# Side-chain replacements in a minibinder against archaemetzincin

The target is archaemetzincin: MTKTIYLQKIGDIEPGILIILKKNLKWFFKKCHLKVVILPDLFTLLDSEFVSEKKKYNARKIRKRLITHGKNKNYYRILGVMNCDIFTKPSKFLHGVADPPKNKSFGGALISVIRLREEFYRRTENIAQFEQRVLKVAIHELGHTFGLEHCENLCVMRSSNSLVDTDIKPRDFCEICLQKLNNYLSDSA

The starting minibinder is: QDGLVRDNDGEGDDDDLVYITALPPMPFEEAADEAFQADSDEEKEAVAEKYADAFADYDRIQEAL

All structures and outcomes here are computed predictions, and none has been checked by experiment.

## 1. Mutant D7Y

D7Y leaves predicted affinity about the same, so the starting design remains the running best. Asp7, in the binder's first strand, forms a salt bridge with target Arg63 and a backbone hydrogen bond with Arg60. Tyrosine gives up both but rests against target Arg60, Lys89 and Pro90, and this packing may offset the lost polar contacts.

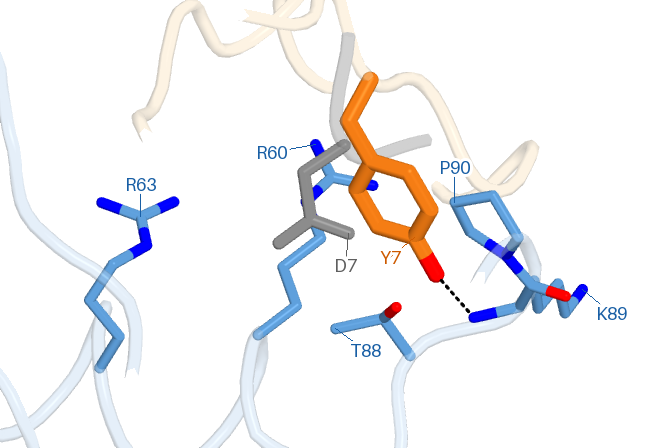
D7Y, with the old side chain gray, the new one orange, and target Arg60, Arg63, Lys89 and Pro90 blue. Only one of the repeated predictions is pictured each time, with dashes for its possible hydrogen bonds; a bond that most other predictions lack is treated as absent in the text.

## 2. Mutant N8I/Y19Q/D33A/D59F

Predicted affinity falls sharply with N8I/Y19Q/D33A/D59F. In the running best, binder Tyr19 lies against target Pro100 and His144, binder Asp33 pairs with target Lys56 and Arg115, and binder Asp59 pairs with target Arg123. Losing the ring and both charges is a plausible cause, but the mutant cannot be placed reliably enough to tell.

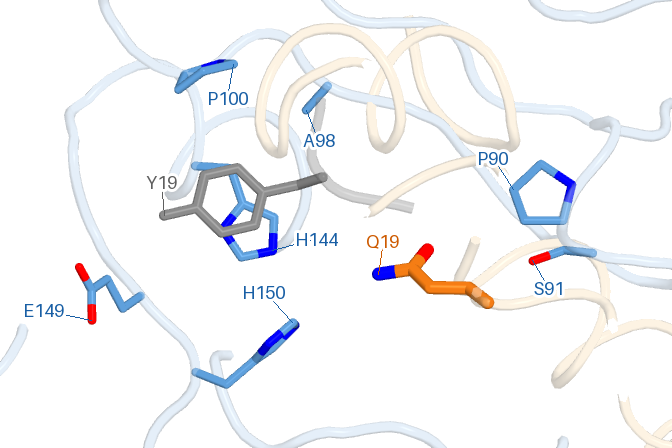
Y19Q overlaid on the earlier pose, near target Ala98, Pro100 and His144.

## 3. Mutant E30D/D39I/D59E

E30D/D39I/D59E is predicted to weaken binding greatly. Binder Glu30, Asp39 and Asp59 form salt bridges with target Lys92, Lys55 and Arg123, respectively. Isoleucine removes one charge, while the other replacements alter the reach of theirs. The model finds no dependable binding geometry, so the damaging change cannot be identified.

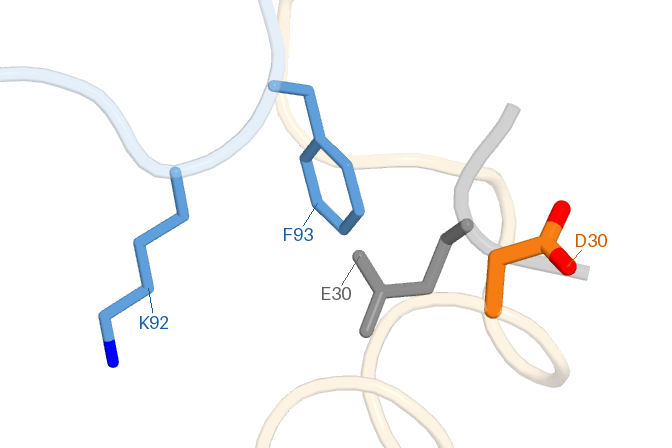
E30D beside target Lys92 and Phe93.

## 4. Mutant D16E/Y19D/D39W/F55Q

By the model, D16E/Y19D/D39W/F55Q is far less likely to bind. Asp16, in the binder's second strand, pairs with target Arg60, Arg63 and Lys64, a cluster that may fit the longer glutamate poorly. The binder also loses the Asp39 charge, the Tyr19 ring and the Phe55 ring, which meets target Tyr121 and Arg122. Any of these could matter, and the mutant's placement is uncertain.

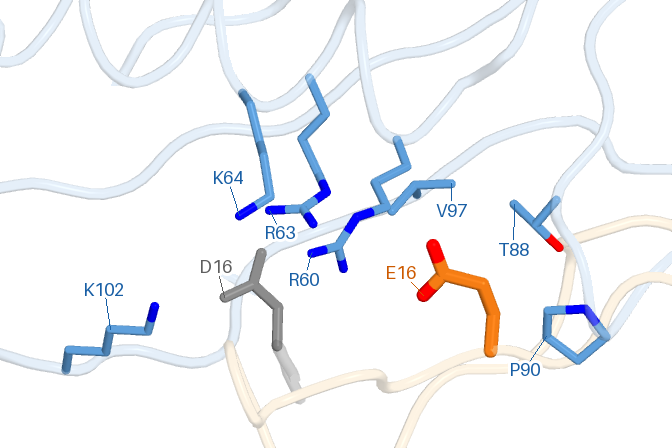
D16E superimposed on the earlier pose, with target Arg60, Arg63 and Lys64.

## 5. Mutant A48T

With A48T, the modelled interface is essentially no better or worse, and the replacement is not kept. Ala48, in the binder's second helix, touches target Arg122, and threonine hydrogen-bonds to it instead. That gain may be cancelled by lost packing between binder Asp33 and target Arg115, and between binder Tyr58 and target Tyr121.

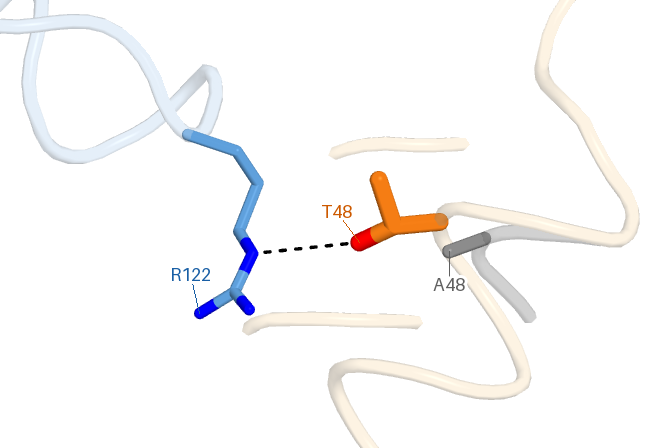
A48T next to target Arg122.

## 6. Mutant T21V/D33Q/F55M

The modelled interface deteriorates severely with T21V/D33Q/F55M. Binder Thr21 pairs its backbone with target His95 and Gly96 and hydrogen-bonds to Glu141. Valine has a similar shape but no hydroxyl to offer that glutamate. The binder's Asp33 charge and Phe55 ring disappear too, and without a trustworthy structure these remain only candidate causes.

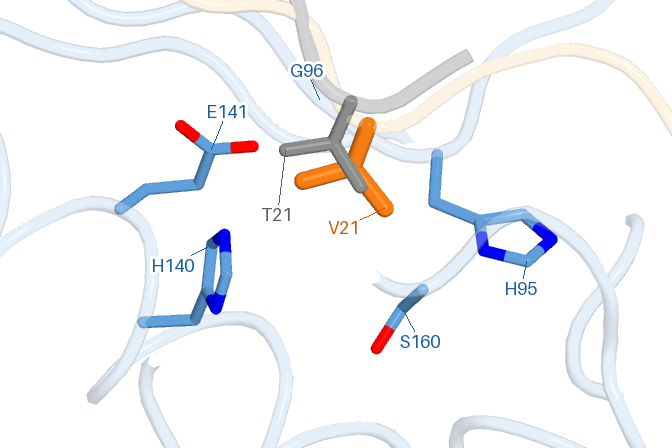
T21V among target His95, Gly96, His140 and Glu141.

## 7. Mutant N8T/A22G/M26L/E30I

Predicted affinity rises with N8T/A22G/M26L/E30I, which becomes the running best. Binder Ala22 only grazes the target, whereas Gly22 makes a backbone hydrogen bond with target Ser160, perhaps because glycine allows the loop more conformations. Binder Leu26 preserves the contact with target Ser162, and binder Thr8 stays peripheral. E30I removes the salt bridge to target Lys92, which appears dispensable here. No single replacement can be credited.

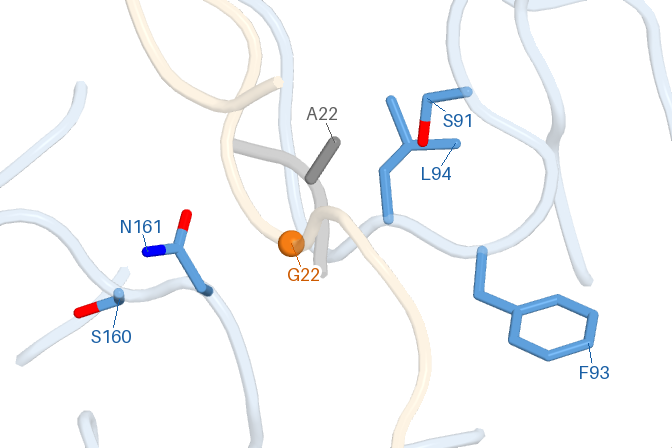
A22G with target Phe93, Leu94, Ser160 and Asn161.

## 8. Mutant L23E/F28N/E45R/I61V

L23E/F28N/E45R/I61V is predicted to diminish binding greatly. Phe28, in the binder's first helix, nestles against target Tyr121, Leu163 and Val164, while the small, polar asparagine merely brushes Tyr121. Uncovering this hydrophobic patch probably outweighs the new hydrogen bonds from binder Glu23 to the backbone of target Lys92 and Asn161. Binder Val61 still meets target Val164, and binder Arg45 makes no lasting contact.

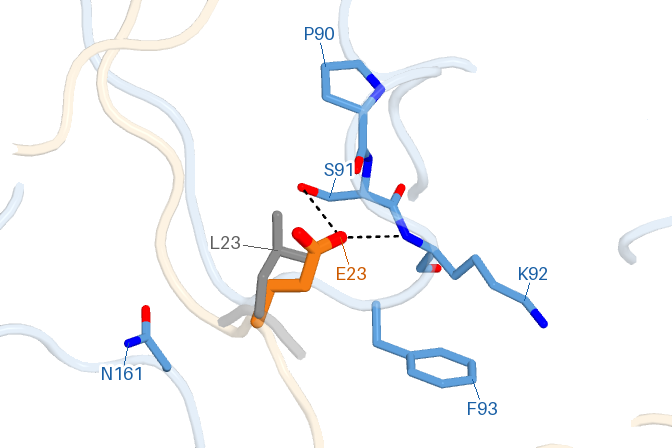
L23E near target Ser91, Lys92 and Asn161.

## 9. Mutant Y19W

Predicted affinity holds steady with Y19W, and the running best keeps tyrosine. Either residue bonds through its backbone to target Ala98 and lies against Pro100 and His144. The larger tryptophan also reaches target Glu149 and His150. The site seems to have room for it, but the added contacts bring no clear benefit.

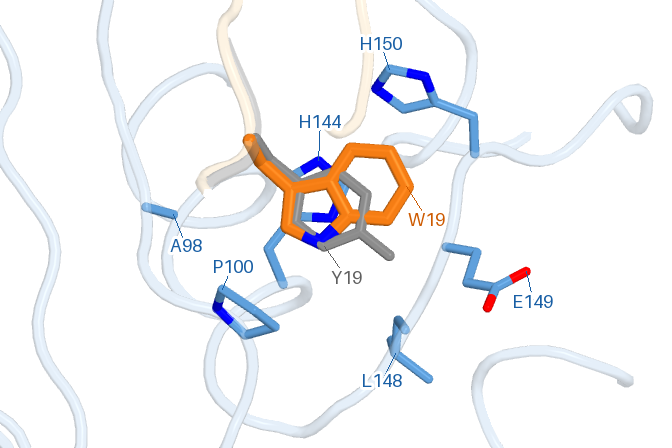
Y19W against target Ala98, Pro100, His144, Glu149 and His150.

## 10. Mutant F36Y/Q37M/A48L

F36Y/Q37M/A48L is predicted to strengthen binding and is carried forward. Binder Tyr36 leaves target Ile114 but stays on Phe120, adding contact with Lys55 and Asp85 and a hydrogen bond to the Lys55 backbone. A ring with a polar tip plausibly suits this border between nonpolar and charged surface. Binder Met37 trades glutamine's hydrogen bonds for packing against target Lys54, and binder Leu48 settles against target Arg122, which alanine scarcely reaches in the preceding running best. Their separate contributions are unknown.

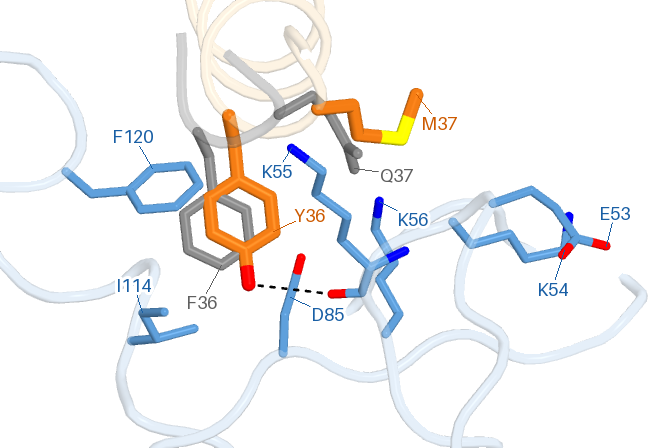
F36Y and Q37M with target Lys54, Lys55, Asp85 and Phe120.

## 11. Mutant D15R/V18Q/F28Y/Y36I

With D15R/V18Q/F28Y/Y36I, predicted affinity falls steeply. Reversing the charge of binder Asp15 removes a salt bridge to target Lys102. Binder Tyr28 hydrogen-bonds to the backbone of target Leu163 but loses the packing against Leu163 and Val164, and binder Ile36 retains only target Phe120. Together these losses seem to outweigh a new hydrogen bond from binder Gln18 to target Arg63.

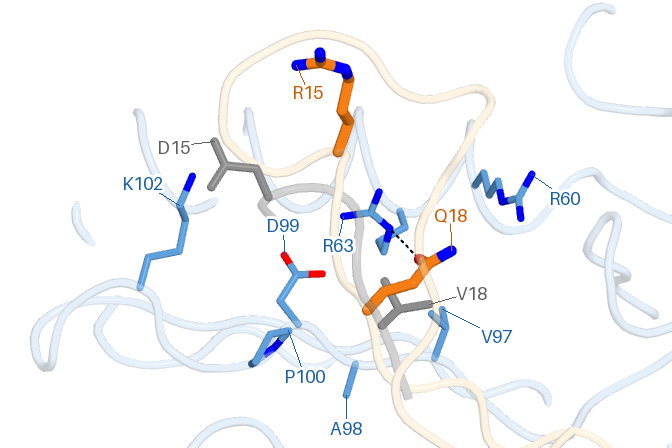
V18Q and D15R near target Arg60, Arg63, Val97 and Lys102.

## 12. Mutant D7E/D15Y/G22N/D33W

The model rates D7E/D15Y/G22N/D33W as much less likely to bind. Binder Trp33 lies against target Lys54, Lys56 and Phe93 but cannot reproduce aspartate's salt bridges to Lys56 and Arg115. D15Y likewise removes the pairing with target Lys102. Binder Glu7 and Asn22 both gain polar contacts, which apparently do not make up for the missing charges.

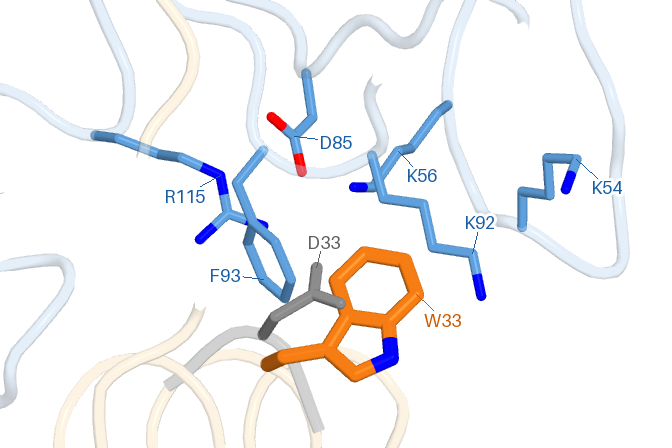
D33W among target Lys54, Lys56, Phe93 and Arg115.

## 13. Mutant Q1N/L26F/E29D/L65T

The modelled interface deteriorates with Q1N/L26F/E29D/L65T. Binder Glu29 hydrogen-bonds to the backbone of target Leu163, and aspartate, one methylene shorter, does not. L26F also loses contact with target Val164, and L65T with target Asp167. The penalty may be spread over these losses, despite a new hydrogen bond between binder Asn1 and target Glu149.

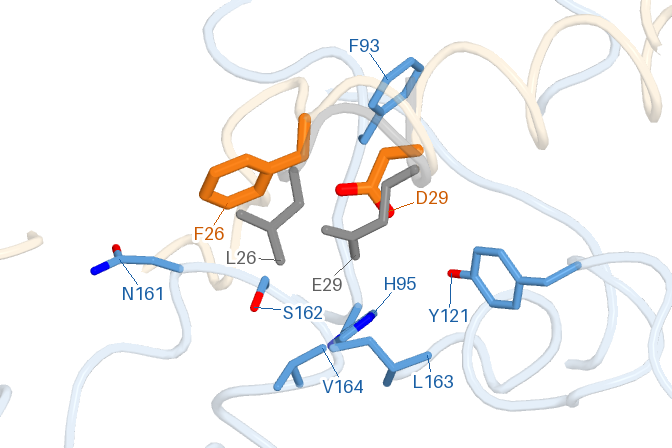
E29D and L26F beside target Phe93, Ser162, Leu163 and Val164.

## 14. Mutant T8G/I20V/E29D/Q62R

T8G/I20V/E29D/Q62R is predicted to weaken binding. Binder Asp29 again misses the backbone of target Leu163, and the smaller binder Val20 keeps target Leu94 but loses Thr88. Q62R exchanges hydrogen bonds to target Gln129 and Asp167 for a salt bridge with Glu118, at the price of a positive charge near target Arg123. Shorter reach and repulsion may both contribute.

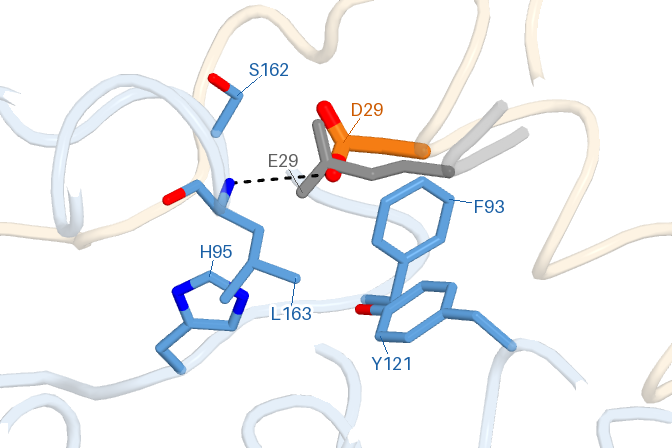
E29D with target Phe93, Ser162 and Leu163.

## 15. Mutant E29W/D33L/Y36L/D39P

A large fall in predicted affinity follows E29W/D33L/Y36L/D39P. Hydrophobic residues displace the binder groups that hydrogen-bond to target Leu163 and Lys55 and pair with the charges of Lys55, Lys56 and Arg115. The model cannot position the mutant with confidence, which suggests that the first helix and its adjoining loop depend on polar anchors.

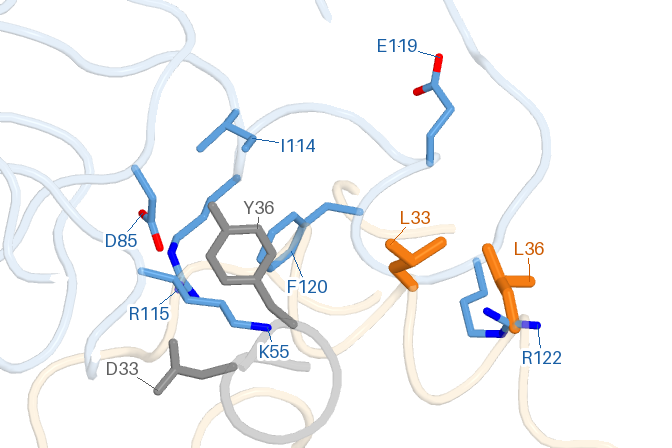
D33L and Y36L laid over the earlier pose, near target Lys55, Asp85, Arg115 and Phe120.

## 16. Mutant P24R

P24R is predicted to boost binding and is kept. Binder Pro24 only skims target Ser162, whereas Arg24 rests against target Asn161 and forms a backbone-to-backbone hydrogen bond with it. No salt bridge appears, so the benefit may owe less to charge than to removing proline, which restricts the loop and lacks an amide hydrogen. Packing also shifts elsewhere, with binder Tyr19 reaching target His150.

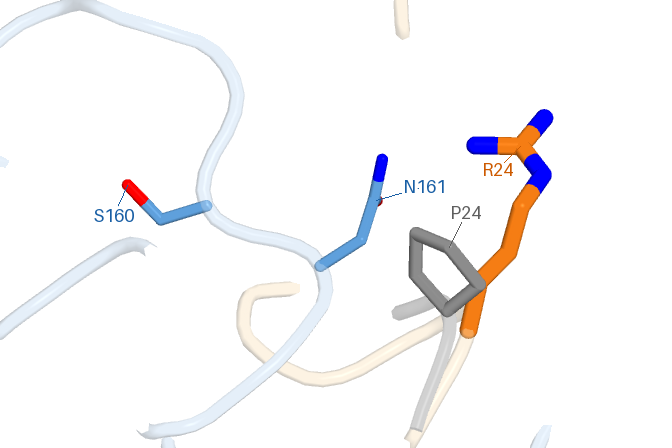
P24R beside target Ser160 and Asn161.

## What the target wants from a binder

The overall best design carries N8T/A22G/P24R/M26L/E30I/F36Y/Q37M/A48L. Its interface is confidently modelled, and it is predicted to bind far better than the start.

Its sequence is: QDGLVRDTDGEGDDDDLVYITGLRPLPFEIAADEAYMADSDEEKEAVLEKYADAFADYDRIQEAL

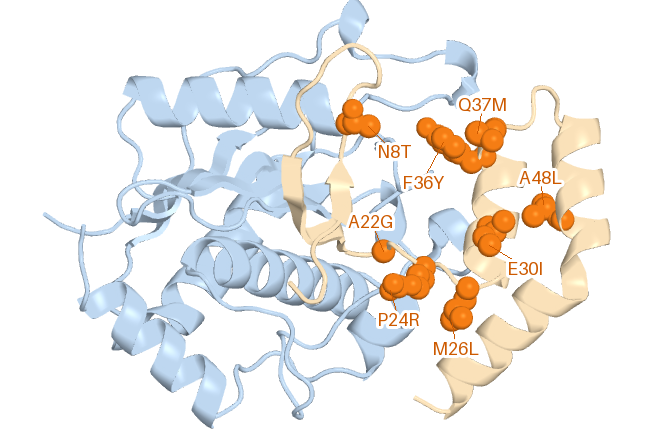
The final complex, with the target pale blue, the binder pale orange and the side chains that differ from the start as orange spheres.

The predictions favor acidic binder residues opposite the target's basic patches, notably Asp16 at target Arg60, Arg63 and Lys64, and Asp33 at target Lys56 and Arg115. They favor a binder strand paired with target His95, Gly96 and Ala98, bearing an aromatic ring at position 19 and threonine at 21. The following loop, with Gly22 and Arg24, offers its backbone to target Ser160 and Asn161.

In the binder's helices, the preferred residues are Phe28 on the hydrophobic patch around target Leu163, Glu29 with the length to reach that leucine's backbone, and Tyr36 between target Phe120 and Lys55. Leucine at 48 lies along target Arg122, and a neutral glutamine at 62 bonds to target Gln129 and Asp167.

The predictions argue against removing the charge at binder position 33, shortening 29, making 28 polar, losing the ring at 36 or placing a positive charge at 62. Each of these cautions is an inference from mutants with several replacements.